Designing a minibinder for a Paenibacillus DUF7667 protein

The site on this DUF7667 family protein from Paenibacillus posed a problem of mixed chemistry. A phenylalanine, a leucine and a methionine lay among glutamates, arginines and a histidine. Covering the greasy side chains is usually rewarding, but covering their charged neighbours costs them water, so a binder had to manage both on one surface.

The target sequence was: MAIMIHPVQRRLAELTIKMLQGGLNLFEASEMMHCLRANADLVQKIDGYKEAAYAAQCNEQMDLVMHFSQKLDEMEAKCT

The starting minibinder, 85 residues long, was: SHHYYSPYTDPEDLLDFLEFIDPNIFGRYPDGEVDPKEAADFLIDLFRRSGRPDLAKEVKRLLARGLSAKQIHDVMRRLVRKEAQ

Folding the sequences together gives this model.
Amino acid sequence: MAIMIHPVQRRLAELTIKMLQGGLNLFEASEMMHCLRANADLVQKIDGYKEAAYAAQCNEQMDLVMHFSQKLDEMEAKCT
Amino acid sequence: SHHYYSPYTDPEDLLDFLEFIDPNIFGRYPDGEVDPKEAADFLIDLFRRSGRPDLAKEVKRLLARGLSAKQIHDVMRRLVRKEAQ
Repeated sequence: MAIMIHPVQRRLAELTIKMLQGGLNLFEASEMMHCLRANADLVQKIDGYKEAAYAAQCNEQMDLVMHFSQKLDEMEAKCT
Repeated sequence: SHHYYSPYTDPEDLLDFLEFIDPNIFGRYPDGEVDPKEAADFLIDLFRRSGRPDLAKEVKRLLARGLSAKQIHDVMRRLVRKEAQ
């Protein structure tokens, strides 16, 4: 079983390690800030899709369940 | 091996980051205070890790022509914006 990591998280880890080893230049620091925002958006999207899929399932709206499940699958496909 | 860690392989995501740079660097620092070599080195690495060595080559050409950091950034942002449309 392989643990899946999103590319935003991989880059954020790389920048964090570089920051701790000797610091970041202006552009690397800007990328880190952007990655922090992207990670927050990613978490909110995943939680939102899960909640919407659950609500759709409770209302027997199976087309919506499939729609939000596909969104989650698309996000997972980006992870390695 | 060298893993290309980039959240920006989609042109829309790459554009979003390039537009993020404007207020966070060029909105804070006069262009003459931003080192063109530092900007170019970053953009070259960014484009290479994002699967765009063609764009990295263009950054090298612009730096060699003596363009400023903001000029290089503006050119590359416009090229990526055209692809995202």

All structures and outcomes here came from computer prediction, and none was confirmed by experiment.

The binder began by laying its opening loop near the target's P7, R10 and R11. Its first helix ran along the target's S30, M33, H34 and R37, and its second faced the target's F27, E28 and E31. Each variant was made from the best design so far, called the parent, and compared with it. Replacements always refer to binder residues.

The affinity predicted for F26N trailed that of the parent. F26, in the binder's first helix, had rested against the target's F27, whereas asparagine found no lasting partner. The binder's F20 and I25 also lost touch with the target's S30, and its E38 with the target's N25. A small amide was probably a poor substitute for a ring beside F27.

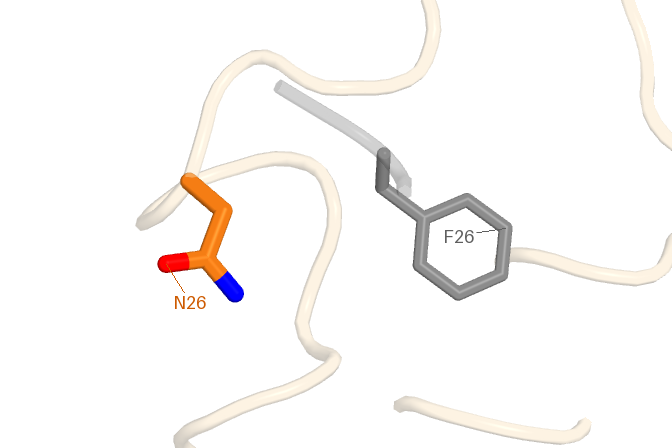
F26N, with the old binder laid onto the new pose and the old side chain gray and the new one orange; target residues, blue in these close-ups, are too distant to appear here. These views use one predicted model apiece and draw its polar contacts as dashes; a bond that most other predictions lack is treated as absent in the text.

For this binder, Y8Q/F42N was predicted to hinder binding. Y8, in the opening loop, had leaned on the target's E31 and hydrogen-bonded to its H34, but glutamine only grazed them. F42, in the second helix, had spanned the target's F27, E28 and E31, while asparagine reached F27 alone. Both replacements removed a broad ring from around E31, and either could have caused the decline.

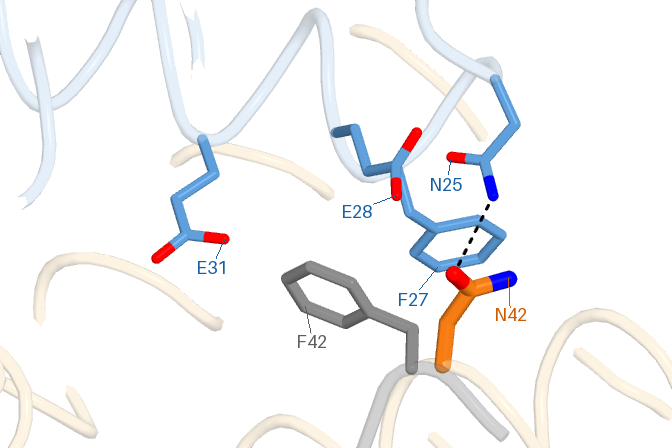
F42N with the target's N25, F27, E28 and E31.

The E38H variant's modelled affinity sank below the parent's. E38, in the second helix, had lain against the target's N25 and F27, and histidine merely brushed F27. The binder's Y5 gained a backbone hydrogen bond to the target's E14, but its F42 lost the target's E28. Glutamate's flexible chain may have fitted this edge better than a rigid ring.

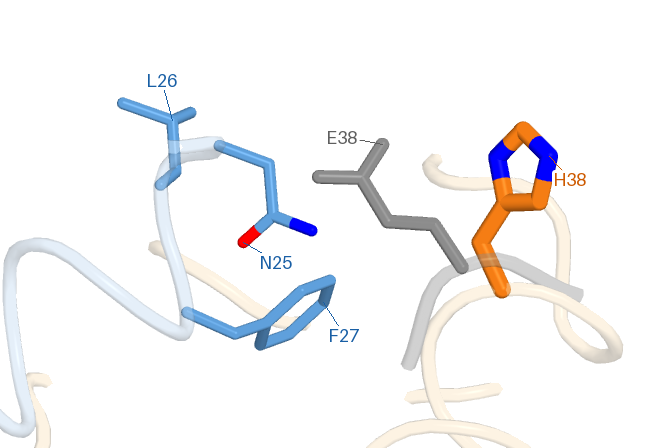
E38H with the target's N25, L26 and F27.

The S6N/E38N/A39S/F42M variant's computed binding underperformed the parent's by a wide margin. The binder could no longer be placed reliably, leaving no new contacts to interpret. Loop residue S6 had only skimmed the target's P7, but E38, A39 and F42 had all touched the target's F27. Disturbing them together was a plausible cause, though no single replacement could be blamed.

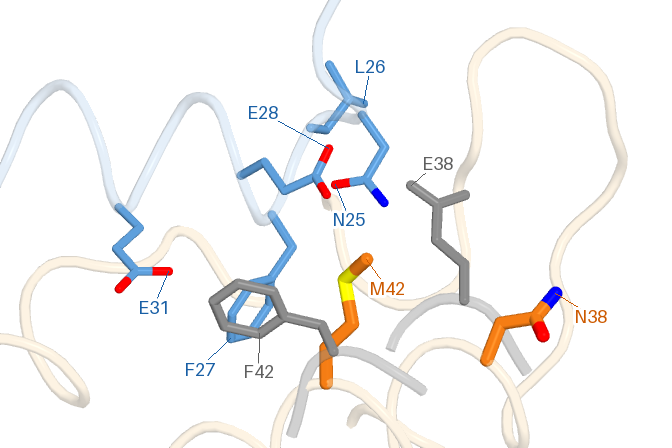
F42M and E38N with the target's N25, L26, F27, E28 and E31.

The Y5Q/F42Y change helped predicted binding, and this variant became the parent. Tyrosine at 42 kept a ring against the target's F27 and E28 and added a hydrogen bond to its E31, a natural partner for a hydroxyl. The binder's Y8 now bonded to E31 too. Glutamine at 5 gave up the target's R10, which the binder's Y4 took over. The new bonds offered an attractive explanation, but neither replacement was tested alone.

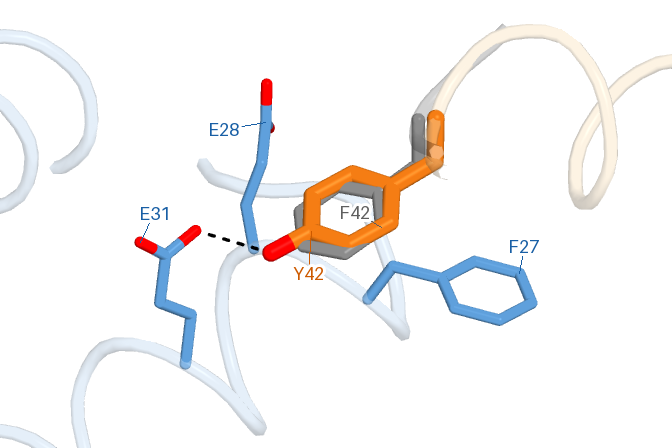
F42Y with the target's F27, E28 and E31.

P7Q/F17A was predicted to destabilize the complex. The binder's P7 had nestled against the target's P7, V8 and R11. Glutamine kept only R11 of these and added a hydrogen bond to the target's E14. In the first helix, alanine at 17 still met the target's H34 but lost its E31. New salt bridges from the binder's D10 and D13 to the target's K78 apparently could not offset the poorer packing.

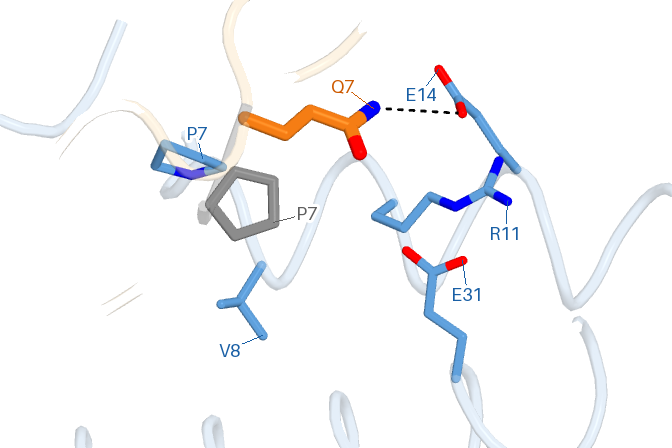
P7Q with the target's P7, V8, R11, E14 and E31.

The affinity computed for Q5Y/D16Y fell short of the parent's. Tyrosine at 5 recovered the target's R10 as the binder's Y4 lost it. D16, in the first helix, had formed a hydrogen bond to the target's H34 and a salt bridge to its R37, whereas tyrosine simply lay against H34. Losing those polar links seemed the likelier cost.

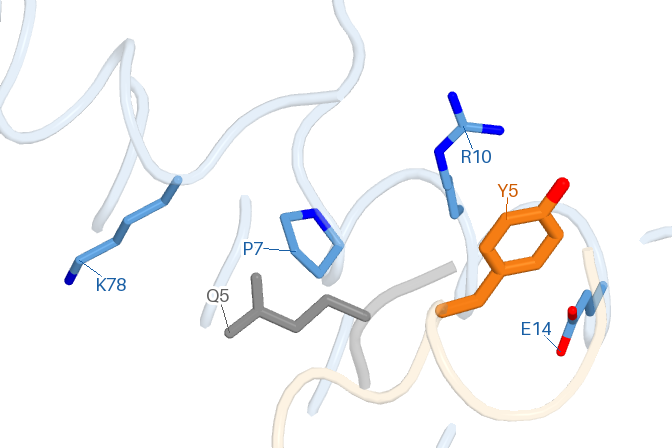
Q5Y with the target's P7, R10, E14 and K78.

F17L helped binding in the prediction and was carried forward. Leucine touched the target's E31 and H34, just as phenylalanine had. Nearby, the binder's I21 now reached the target's F27, and its Y42 settled against E31. A somewhat smaller hydrophobic side chain may have let these neighbours close in while preserving the reach that alanine had lacked.

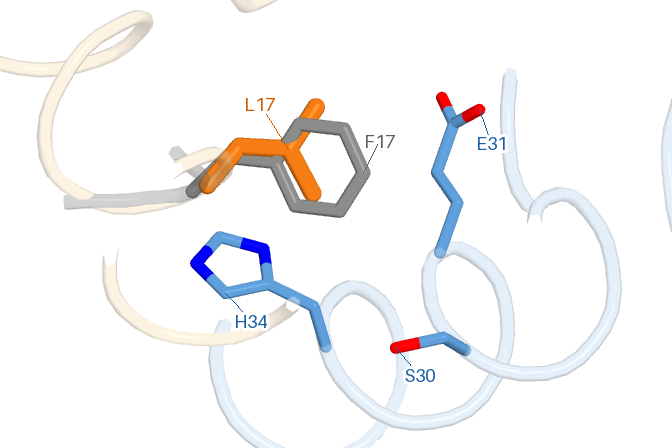
F17L with the target's S30, E31 and H34.

The F20V/Y42F variant's expected affinity dropped far below the parent's, and no dependable complex emerged. F20, in the first helix, had stretched across the target's S30, M33, H34 and R37, a lot of surface for valine to cover. Y42F removed the hydroxyl that bonded to the target's E31. Since the starting design had docked with F42, suspicion fell more on F20V, though it was not isolated.

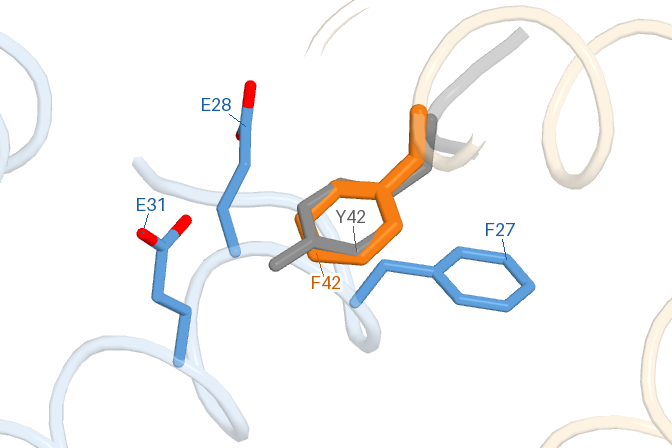
Y42F with the target's F27, E28 and E31.

The Y4R/I21V/I25S/Y42L variant's modelled binding greatly underperformed the parent's. Arginine at 4 lost the target's R10 and T80, and valine at 21 lost its F27. Serine at 25 traded nonpolar contact with the target's L26, F27 and S30 for hydrogen bonds to the latter two. Leucine at 42 retained only F27. The binder's Y29, V34 and E38 also came away, suggesting that polar bonds could not replace the cover around the target's L26 and F27.

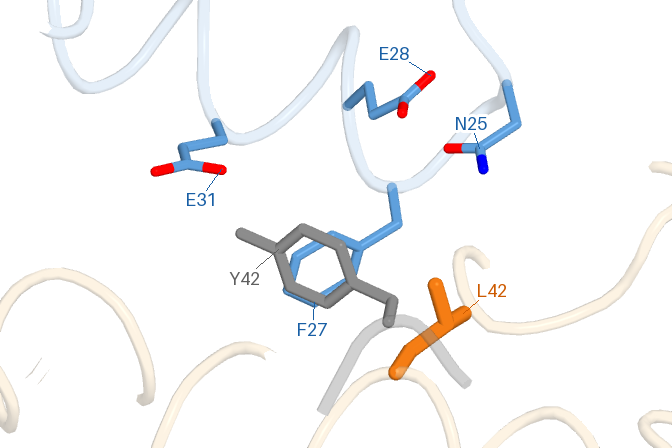
Y42L with the target's N25, F27, E28 and E31.

The Q5L/P7N/Y8F/A39L change hurt predicted binding severely. In the opening loop, leucine at 5 found no partner, asparagine only grazed the target's P7 and R11, and phenylalanine at 8 lacked the hydroxyl for the target's E31. Leucine at 39 still met the target's F27, but the binder shifted and its D16 lost both polar links. A loosened loop or extra bulk at 39 could each have moved it.

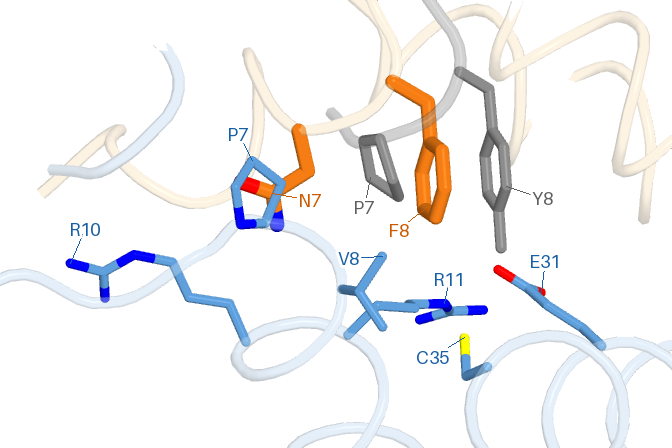
Y8F and P7N with the target's P7, V8, R10, R11, E31 and C35.

Q5R/F20L was computed to destabilize the complex greatly. Arginine at 5, like glutamine, made only glancing contact with the target's P7 and K78. Leucine at 20 held the target's M33 and H34 but no longer reached S30 or R37, and the binder's D16 lost its bonds to H34 and R37. Together with the F20V variant, this suggested that position 20 needed the breadth of a ring.

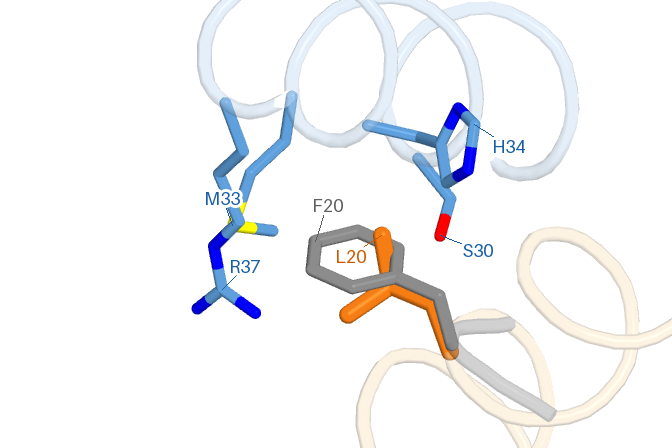
F20L with the target's S30, M33, H34 and R37.

The affinity predicted for H2N roughly equalled that of the parent, which was retained. Neither histidine nor asparagine at this spot near the binder's N-terminus engaged the target consistently, so there was little to gain or lose.

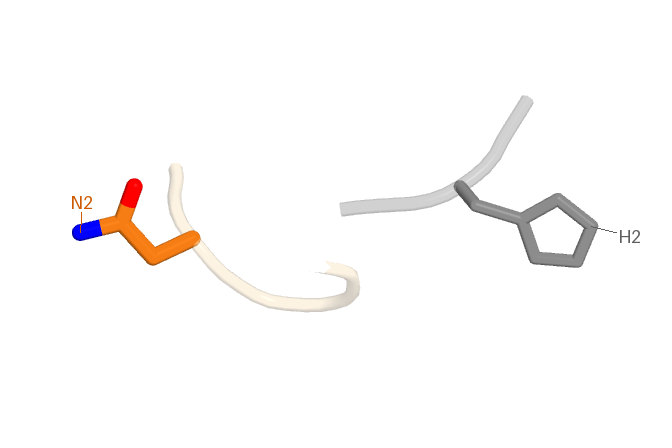
H2N, with the old binder laid onto the new pose and no target residue near enough to draw.

For this binder, D16E/A39W/Y42N/R49D sharply hindered modelled binding, leaving no trustworthy placement. The replacements lengthened the acid facing the target's H34 and R37, put a very large ring beside its F27, and removed the tyrosine bonded to its E31. They also turned R49, a second-helix salt bridge partner of the target's E31, into a like charge. Any of these might have contributed.

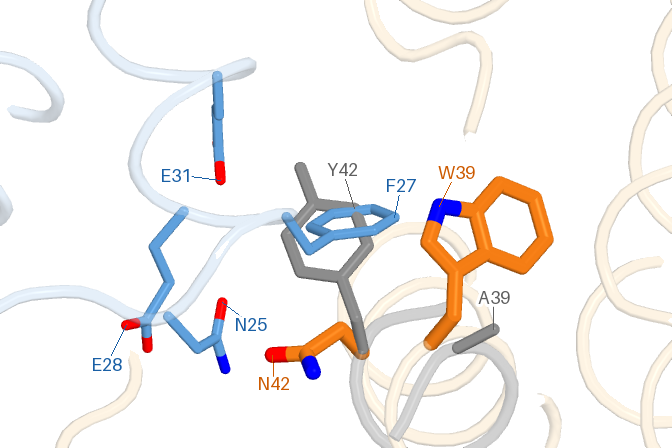
Y42N and A39W with the target's N25, F27, E28 and E31.

The Q5Y/T9I/P23E/D54H variant's predicted affinity rose above the parent's, and it became the new parent. The restored tyrosine at 5 now rested against the target's T80. Position 9 in the loop, 23 in the first helix and 54 in the third had no persistent target contact before or after. Q5Y had also appeared in a variant that fared worse, so the contacts did not fully explain this gain. Effects on the binder's own fold were possible.

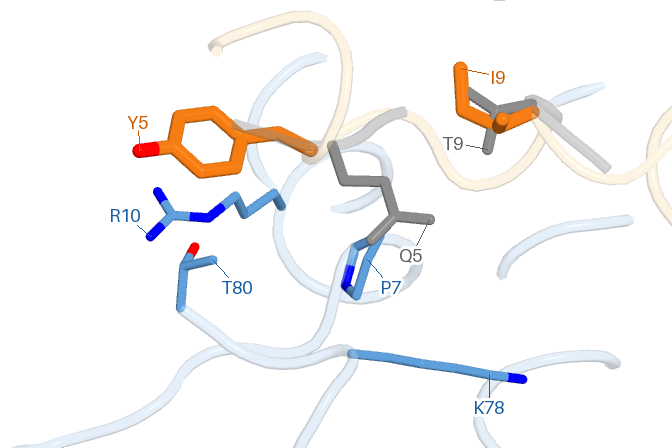
Q5Y and T9I with the target's P7, R10, K78 and T80.

The R49F variant's computed binding paralleled the parent's, and the replacement was not kept. Arginine had formed a salt bridge with the target's E31 while sitting close to its positively charged R11. Phenylalanine engaged neither. The lost attraction and the relieved repulsion may have cancelled, or neither may have mattered much.

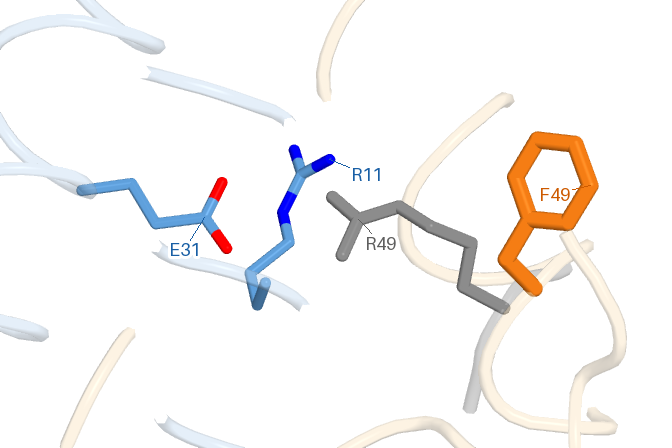
R49F with the target's R11 and E31.

The best design overall was therefore the Q5Y/T9I/P23E/D54H variant. It differed from the start by T9I/F17L/P23E/F42Y/D54H, since position 5 had returned to tyrosine. Its interface was modelled with confidence, and its predicted binding was far better than the starting design's.

Its sequence was: SHHYYSPYIDPEDLLDLLEFIDENIFGRYPDGEVDPKEAADYLIDLFRRSGRPHLAKEVKRLLARGLSAKQIHDVMRRLVRKEAQ

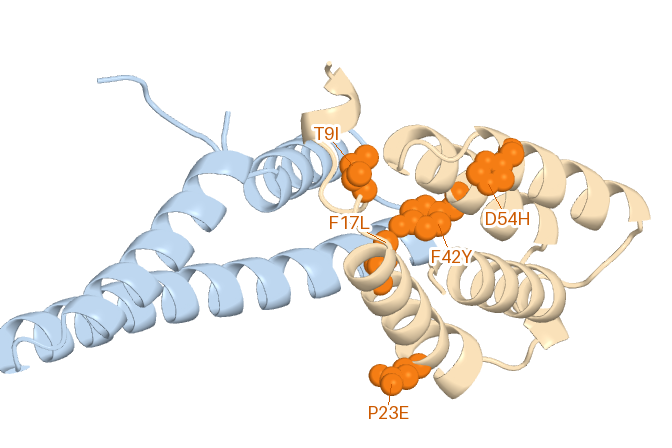
The whole final complex, with the target pale blue, the binder pale orange and side chains that differ from the start shown as orange spheres.

The predictions favored, first, a close-fitting cover for the target's L26 and F27, supplied by the binder's I21, I25, F26, Y29, V34, E38, A39 and Y42. Single replacements supported phenylalanine over asparagine at 26 and glutamate over histidine at 38. Along the target's S30 to R37, they favored a medium-sized leucine at binder position 17 and, on evidence from combined replacements, a broad ring at 20 and an aspartate at 16 to bond with H34.

The target's E31 appeared best served by tyrosines at binder positions 8 and 42, which offered both a ring and a hydroxyl, while proline at 7 suited the target's P7, V8 and R11. Binder positions 2 and 49 tolerated the single replacements tried. The predictions argued against shrinking the ring at 20, stripping the rings from around the target's E31, or trading the hydrophobic cover of its F27 for small polar side chains, even when those made new hydrogen bonds.